Client: The target is L-rhamnose mutarotase from Bacillota: MQRVSFVLNIRPEDHTEYIRRHEAVYPELLQAFGEVGIRTYSIFLHEGTLFAYMEVENYEQAQAQLASHEANQRWQAYMSDLLIVNAQGTTSALIPEVFHYHS

The starting nanobody, numbered sequentially along its chain: QVQLVESGGGLVQAGGSLRLSCAASGRTFEIYYMGWFRQAPGKERDIVAAIHLRSGRTYYADSVKGRFTISRDNAKNTVYLQMNSLKPEDTAVYYCNAIKNLYVNVPPDDSWGQGTQVTVSS

Backbone model:
Amino acid sequence: MQRVSFVLNIRPEDHTEYIRRHEAVYPELLQAFGEVGIRTYSIFLHEGTLFAYMEVENYEQAQAQLASHEANQRWQAYMSDLLIVNAQGTTSALIPEVFHYHS
Amino acid sequence: QVQLVESGGGLVQAGGSLRLSCAASGRTFEIYYMGWFRQAPGKERDIVAAIHLRSGRTYYADSVKGRFTISRDNAKNTVYLQMNSLKPEDTAVYYCNAIKNLYVNVPPDDSWGQGTQVTVSS
């Protein structure tokens, strides 16, 4: 099981629309998350920064499977206009885990 | 597979203008943003500007904001970079490419075009 976190950014005026779109995530996409081995996936929003966290069996493999999945392609296209392009020329950035507690 | 061809570079005096073109062929449907990047000798390739192909929303690096304008002509599968008020520090090879997200792998280095040289003399 891998723990993965990444950040995305949106403009302040798009905050409400970002939340609204996630009220109706495609059912086929939610099913695909389970099929590719995602166990937990949360996105937190603070002042235009989105903090995503997932627990996934194999992140690289899940990425590759989702990249070719029709529902994910439609969702990524639908959401793409809200995302800010960063200085590295991407819309997201992986961030390191600096602490983990497991009981 | 997508092929990208940059053109429109050249030698220009400081304060001058150039218009770069990026012709795309063989596009994939996973390209939502196109970007212009630049690379000076010994430096990493940096984003200059980006445009969302469907909505027309734009992004500019702070160093070029107000001087450069990105635009698109979807009928021609072409993206443009209008560069005004050019400075010697804008000297670089300019490339176009897709903007990546977590589900679209970073392109291999050999997926970049040859670029177009922009040289700004003082």
């Amino acid at each position: 099981m891998q723990r993965v976190s990444f950040v995305l950014n949106i403009r302040p005026e798009d905050h409400t629309e970002y939340i609204r779109r996630h009220e109706a995530v495609y059912p086929e996409l939610l099913q695909a998350f389970g099929e590719v081995g995602i166990r937990t996936y949360s996105i937190f929003l603070h002042e235009g920064t989105l903090f995503a966290y997932m627990e996934v069996e194999n992140y690289e493999q899940a990425q590759a499977q989702l990249a070719s999945h029709e529902a994910n392609q439609r969702w990524q296209a639908y959401m793409s206009d809200l995302l800010i392009v960063n200085a590295q020329g991407t819309t997201s950035a992986l961030i390191p885990e600096v602490f983990h507690y497991h009981s | 597979q997508v092929q990208l061809v940059e053109s429109g570079g050249g030698l220009v005096q400081a304060g001058g203008s150039l218009r770069l073109s990026c012709a795309a062929s063989g596009r994939t449907f996973e390209i939502y943003y196109m970007g212009w990047f630049r690379q000076a000798p010994g430096k990493e390739r940096d984003i200059v500007a980006a445009i969302h192909l469907r909505s027309g929303r734009t992004y500019y690096a702070d160093s070029v904001k107000g001087r450069f304008t990105i635009s698109r002509d979807n009928a021609k599968n072409t993206v443009y970079l209008q560069m005004n008020s050019l400075k010697p520090e804008d000297t670089a090879v300019y490339y176009c490419n897709a903007i990546k997200n977590l589900y679209v792998n970073v392109p291999p280095d050999d997926s970049w075009g040859q670029g177009t040289q922009v040289t700004v003399s003082s």

Consultant: Every structure and effect on binding here is a computed estimate, untested by experiment.

Client: The first mutant has valine in place of Ile99 and methionine in place of Leu102, both in CDR3. Ile99 touches target Val85, Gly89 and Thr90; Leu102 touches target Phe6 and Ser92. Does this weaken or strengthen association?

Consultant: It is predicted to weaken it greatly, so the start remains the incumbent. The binder shifts, Val99 loses target Thr90, and Met102 leaves Phe6 for Gln76, Leu83 and Thr91. Flexible methionine may anchor the loop less well than branched leucine.

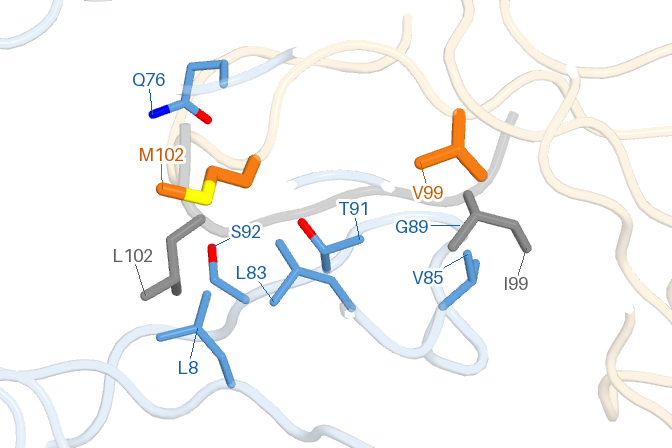
Valine at 99 and methionine at 102 near target Val85 and Gln76, with old side chains gray, new ones orange and target residues blue. Throughout, dashed lines are the polar contacts of just the one model drawn; the description keeps to bonds found in a majority of the models.

Client: Rate histidine in place of Asn101 with tyrosine in place of Leu102 for affinity. Asn101 only grazes target Gln76, Thr91 and Ser92.

Consultant: Negative, most likely. His101 hydrogen-bonds to target Thr91, but Tyr102 lies against Ala67 and Gln76, giving up leucine's Phe6 contact and backbone hydrogen bonds to Gln63 and Ser92. Those losses may outweigh the gain.

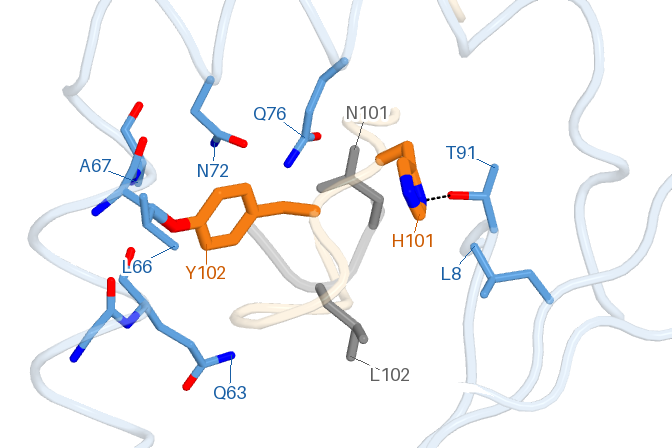
Histidine at 101 and tyrosine at 102, with target Ala67, Gln76 and Thr91.

Client: Take valine in place of Tyr32, valine in place of Ser55 and methionine in place of Ile99. Tyr32, in CDR1, rests on target Gln76, Ala77 and Ser80; Ser55, in CDR2, brushes Asp81. How does this compare with the incumbent?

Consultant: It falls far short in the prediction, with no reliable binding arrangement. Losing the ring against that target helix could matter, but any of the mutations may be responsible.

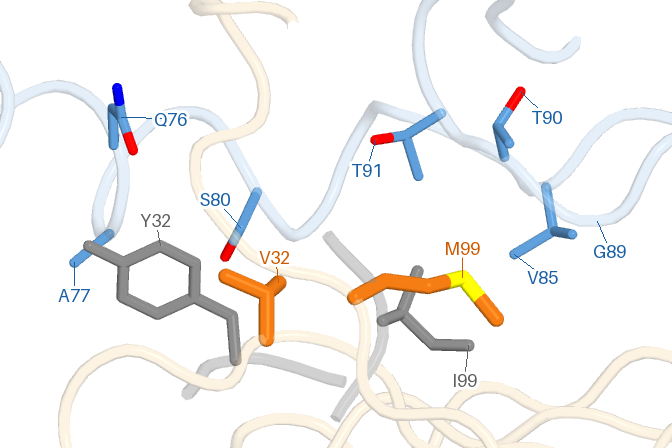
Valine at 32 and methionine at 99, with target Ala77, Ser80 and Val85.

Client: Consider phenylalanine in place of Tyr33 and lysine in place of Arg54. Tyr33, in CDR1, touches target Val85 and Thr91 and hydrogen-bonds to the Leu83 backbone; Arg54, in CDR2, has no lasting contact. Weaker or stronger?

Consultant: Stronger, as modelled, and this becomes the incumbent. Phe33 keeps target Val85 and Thr91 and trades the hydrogen bond for nonpolar contact with Leu83, while Lys54 stays free. This greasy patch may prefer a ring without a hydroxyl, though the mutations are not separated.

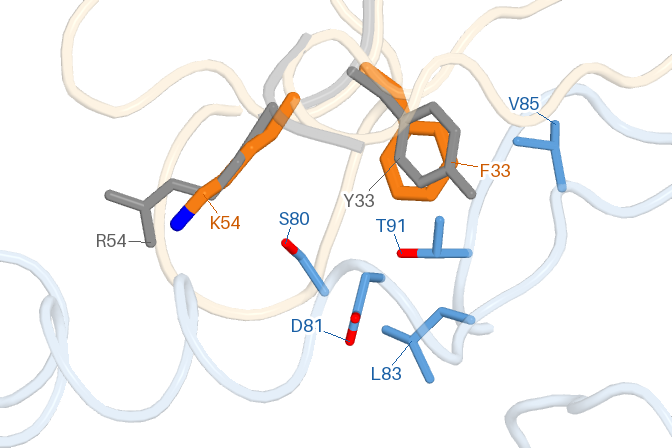
Phenylalanine at 33 and lysine at 54, with target Leu83, Val85 and Thr91.

Client: How do you rate aspartate in place of Val104 with threonine in place of Asn105? Neither old CDR3 residue holds onto the target.

Consultant: Probably negative for predicted affinity. The new residues only skim target Thr90, while binder Lys100 loses its backbone pairing with Thr91 and Leu102 loses Phe6. The cost seems to come through the neighbors.

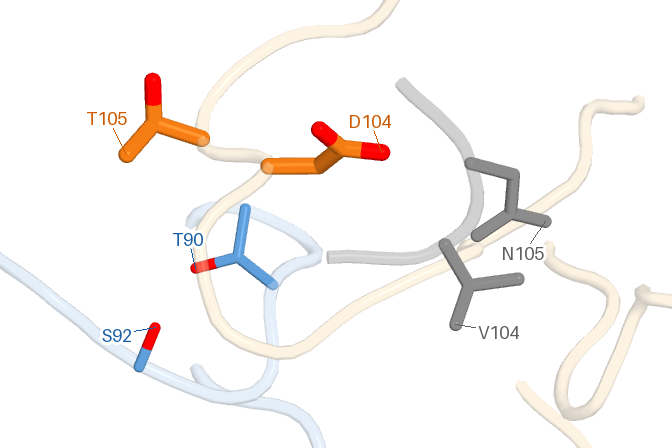
Aspartate at 104 and threonine at 105, with target Thr90 and Ser92.

Client: How does phenylalanine in place of both Tyr32 and Val104 compare? Tyr32 hydrogen-bonds to the target's Gln73 backbone, and Val104 is unengaged.

Consultant: It closely matches the incumbent in predicted affinity and is not kept. Phe32 stays on the helix without that bond, and Phe104 reaches target Leu66 and Gln76. Either the hydroxyl matters little or the new packing offsets its loss.

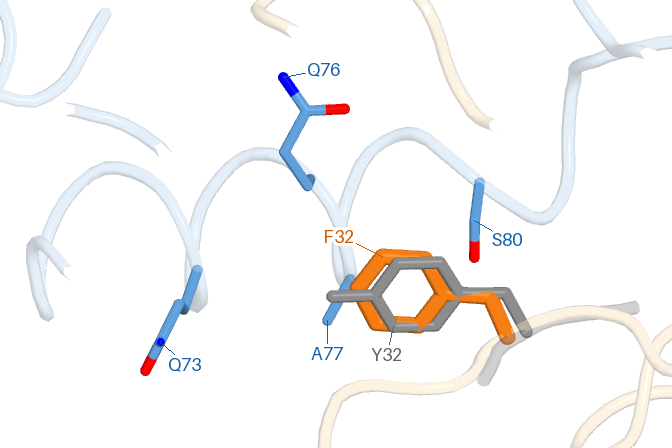
Phenylalanine at 32, with target Gln73, Gln76, Ala77 and Ser80.

Client: Next is tyrosine in place of Phe33 and asparagine in place of Lys100. Phe33 covers target Leu83, Val85 and Thr91; Lys100 touches Thr90 and bonds to Thr91 through its backbone. What happens to association?

Consultant: It is expected to weaken. Tyr33 regains the hydrogen bond to target Leu83 but loses Thr91, and Asn100 disengages. That fits a preference for phenylalanine at 33, although Asn100 may contribute.

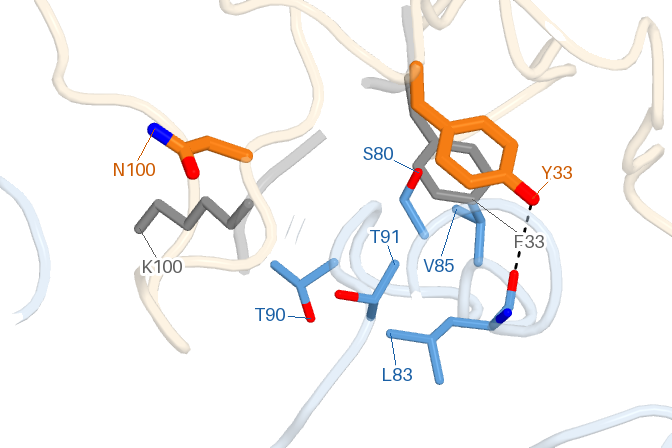
Tyrosine at 33 and asparagine at 100, with target Leu83, Thr90 and Thr91.

Client: Rate valine in place of Phe33 with aspartate in place of Tyr103. Phe33 covers that same patch, and Tyr103 lies against target Gln63, Leu66 and Gln76.

Consultant: Strongly negative, most likely, as no dependable complex is predicted. Valine may be too small for the patch, and aspartate may bring an unpartnered charge into the interface.

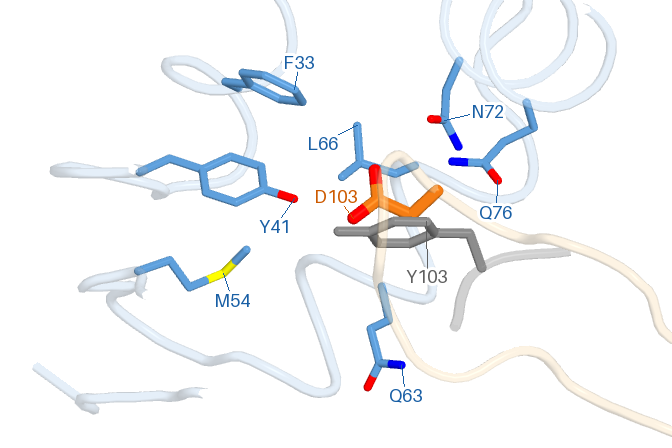
Aspartate at 103, with target Gln63, Leu66 and Gln76.

Client: How does glutamine in place of Ile99 with phenylalanine in place of Leu102 compare? The old residues contact target Val85 and Phe6, respectively.

Consultant: It falls far below the incumbent, with no trustworthy placement in the model. Polar glutamine may suit target Val85 poorly, and a ring may not fit where leucine does.

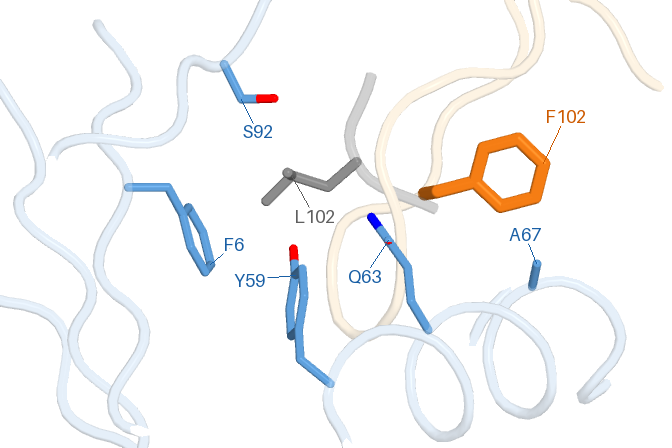
Phenylalanine at 102, overlaid on the earlier pose, with target Phe6, Gln63 and Ser92.

Client: Now valine in place of Ile99, threonine in place of Lys100 and asparagine in place of Tyr103. The old residues touch the target's Val85 loop, Thr91 and Leu66, respectively. Weaker or stronger?

Consultant: Predicted stronger, making a new incumbent. The binder shifts: Val99 keeps target Val85, Thr100 disengages, and Asn103 touches Ala67 and bonds through its backbone to Gln63. Binder Thr58 also regains a backbone hydrogen bond to target Arg11. Smaller side chains may allow a better seating, with no single mutation earning the credit. Valine at 99 also appears in the first mutant, so context evidently matters.

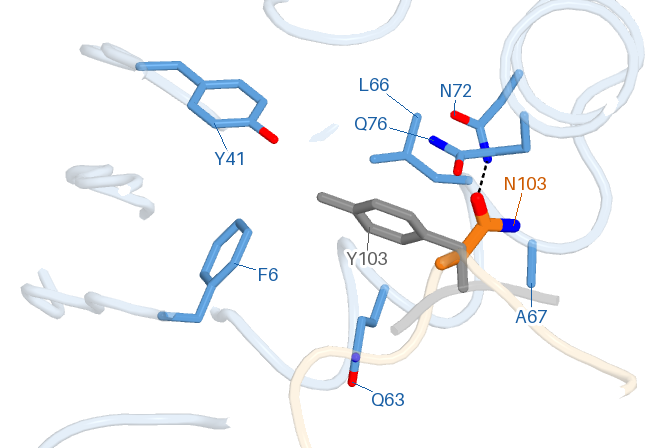
Asparagine at 103, with target Gln63, Ala67 and Gln76.

Client: Rate aspartate in place of Tyr32 with tyrosine in place of Asn105. Tyr32 now touches target Ala77, while Asn105 hydrogen-bonds to target Tyr59 and touches Leu94.

Consultant: Very negative, most likely; the model finds no convincing way to bind. Again a mutant lacking a ring at 32 fares badly, though bulk at 105 could also be the cause.

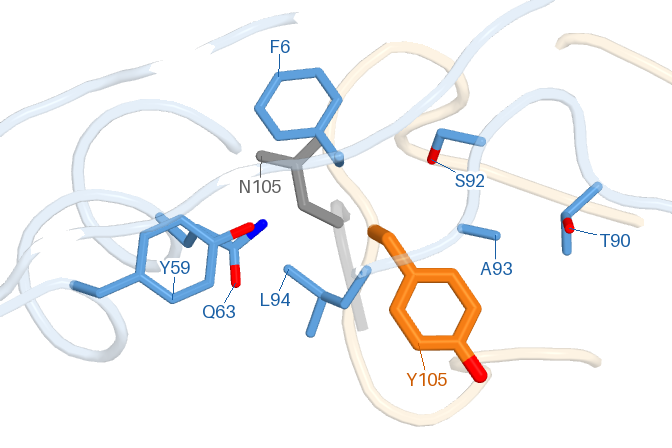
Tyrosine at 105, with target Tyr59, Gln63 and Leu94.

Client: How does threonine in place of the binder's Tyr59 with asparagine in place of Pro108 compare? Tyr59, in CDR2, touches target Ile84; Pro108, in CDR3, grazes Thr90.

Consultant: It outperforms the incumbent in the prediction and replaces it. Thr59 keeps target Ile84, Asn108 makes no lasting contact, and binder Asn103 gains a hydrogen bond to target Gln76. Removing proline might let CDR3 settle, but the local contacts explain little.

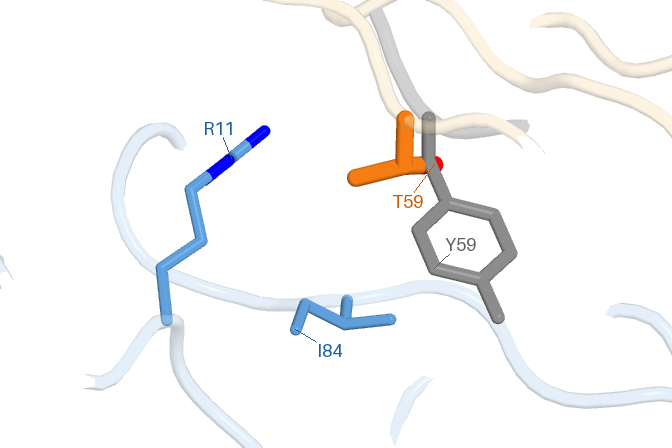
Threonine at 59, with target Arg11 and Ile84.

Client: Take tyrosine in place of both Phe33 and Asn103. Phe33 touches target Ser80, Leu83, Val85 and Thr91; Asn103 touches Ala67 and bonds to Gln76. Does association weaken or strengthen?

Consultant: It weakens, as computed. Tyr33 bonds to the target backbone at Ser80 and Leu83 but loses packing against Leu83 and Thr91. Tyr103 reaches Leu8 and gives up asparagine's bond to Gln76. The new hydrogen bonds apparently do not repay the losses.

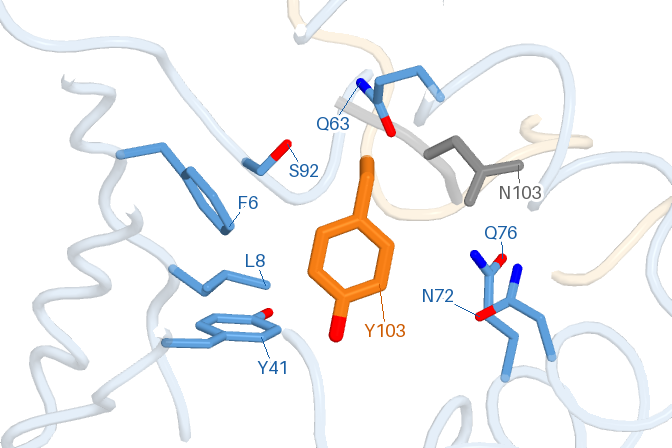
Tyrosine at 103, with target Phe6, Leu8 and Gln76.

Client: Rate tyrosine in place of Asn103 again, with leucine in place of Val104, which now touches target Phe6, Ser92 and Leu94.

Consultant: Null, most likely, so the incumbent stays. Leu104 retains only glancing contacts, while Tyr103 takes over target Phe6. Since tyrosine at 103 is tolerated here, Tyr33 is the likelier liability in the previous mutant.

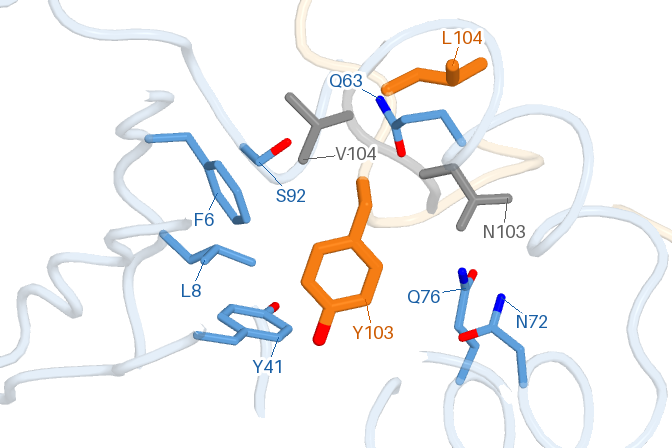
Tyrosine at 103 and leucine at 104, with target Phe6, Leu8 and Ser92.

Client: How does valine in place of Phe33 with glycine in place of Val99 compare? Both old residues touch target Val85.

Consultant: It falls far short, with no credible complex predicted. Shrinking both side chains probably leaves target Val85 poorly covered.

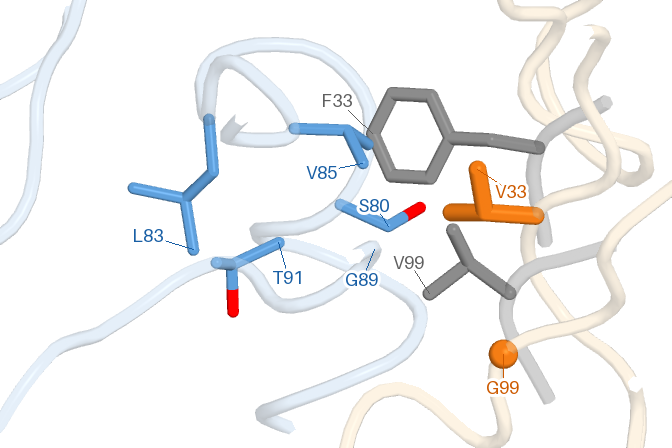
Valine at 33 and glycine at 99, with target Leu83, Val85 and Thr91.

Client: Consider tyrosine in place of Val99 and leucine in place of Asn105. Val99 touches target Val85, and Asn105 touches target Tyr59 and Gln63. Weaker or stronger?

Consultant: Much weaker, by prediction. Tyr99 bonds to the target's Gly89 backbone and Leu105 reaches Met54, Ala62 and Leu66, but binder Asn103 loses Ala67 and Gln76, and framework Phe37 loses Ala87. The added bulk may displace better contacts.

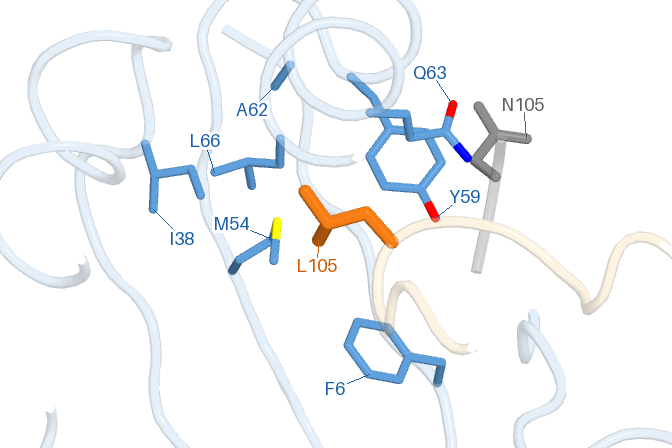
Leucine at 105, with target Met54, Tyr59, Gln63 and Leu66.

Client: Which design is best overall?

Consultant: The incumbent, carrying Phe33, Lys54, Thr59, Val99, Thr100, Asn103 and Asn108. It is predicted to bind far better than the start, with a confidently modelled interface: QVQLVESGGGLVQAGGSLRLSCAASGRTFEIYFMGWFRQAPGKERDIVAAIHLKSGRTTYADSVKGRFTISRDNAKNTVYLQMNSLKPEDTAVYYCNAVTNLNVNVPNDDSWGQGTQVTVSS

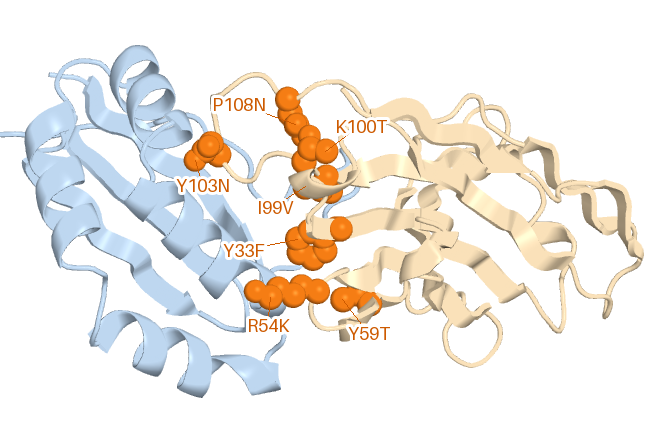
The whole final complex, with the target pale blue, the binder pale orange and side chains that differ from the start as orange spheres.

Client: What does this target want from a binder?

Consultant: The predictions favor nonpolar cover for the target loop around Val85: phenylalanine at binder position 33 and a compact branched residue at 99, supported by Ile47 and Ala50. They favor a ring at 32 against target Ala77. In CDR3, they favor leucine at 102, with Asn103 bonding to target Gln76, Val104 against Phe6 and Asn105 beside Gln63, although 103 and 104 tolerate some larger residues. Binder His52 bonds to target Ser80 and Arg57 forms a salt bridge with Asp14, but neither is varied here.

They disfavor shrinking 32 or 33, a hydroxyl at 33, replacing Leu102, long or bulky residues at 99, large ones at 105, and aspartate at 32, 103 or 104. Because the mutations come in combinations, each preference remains an inference.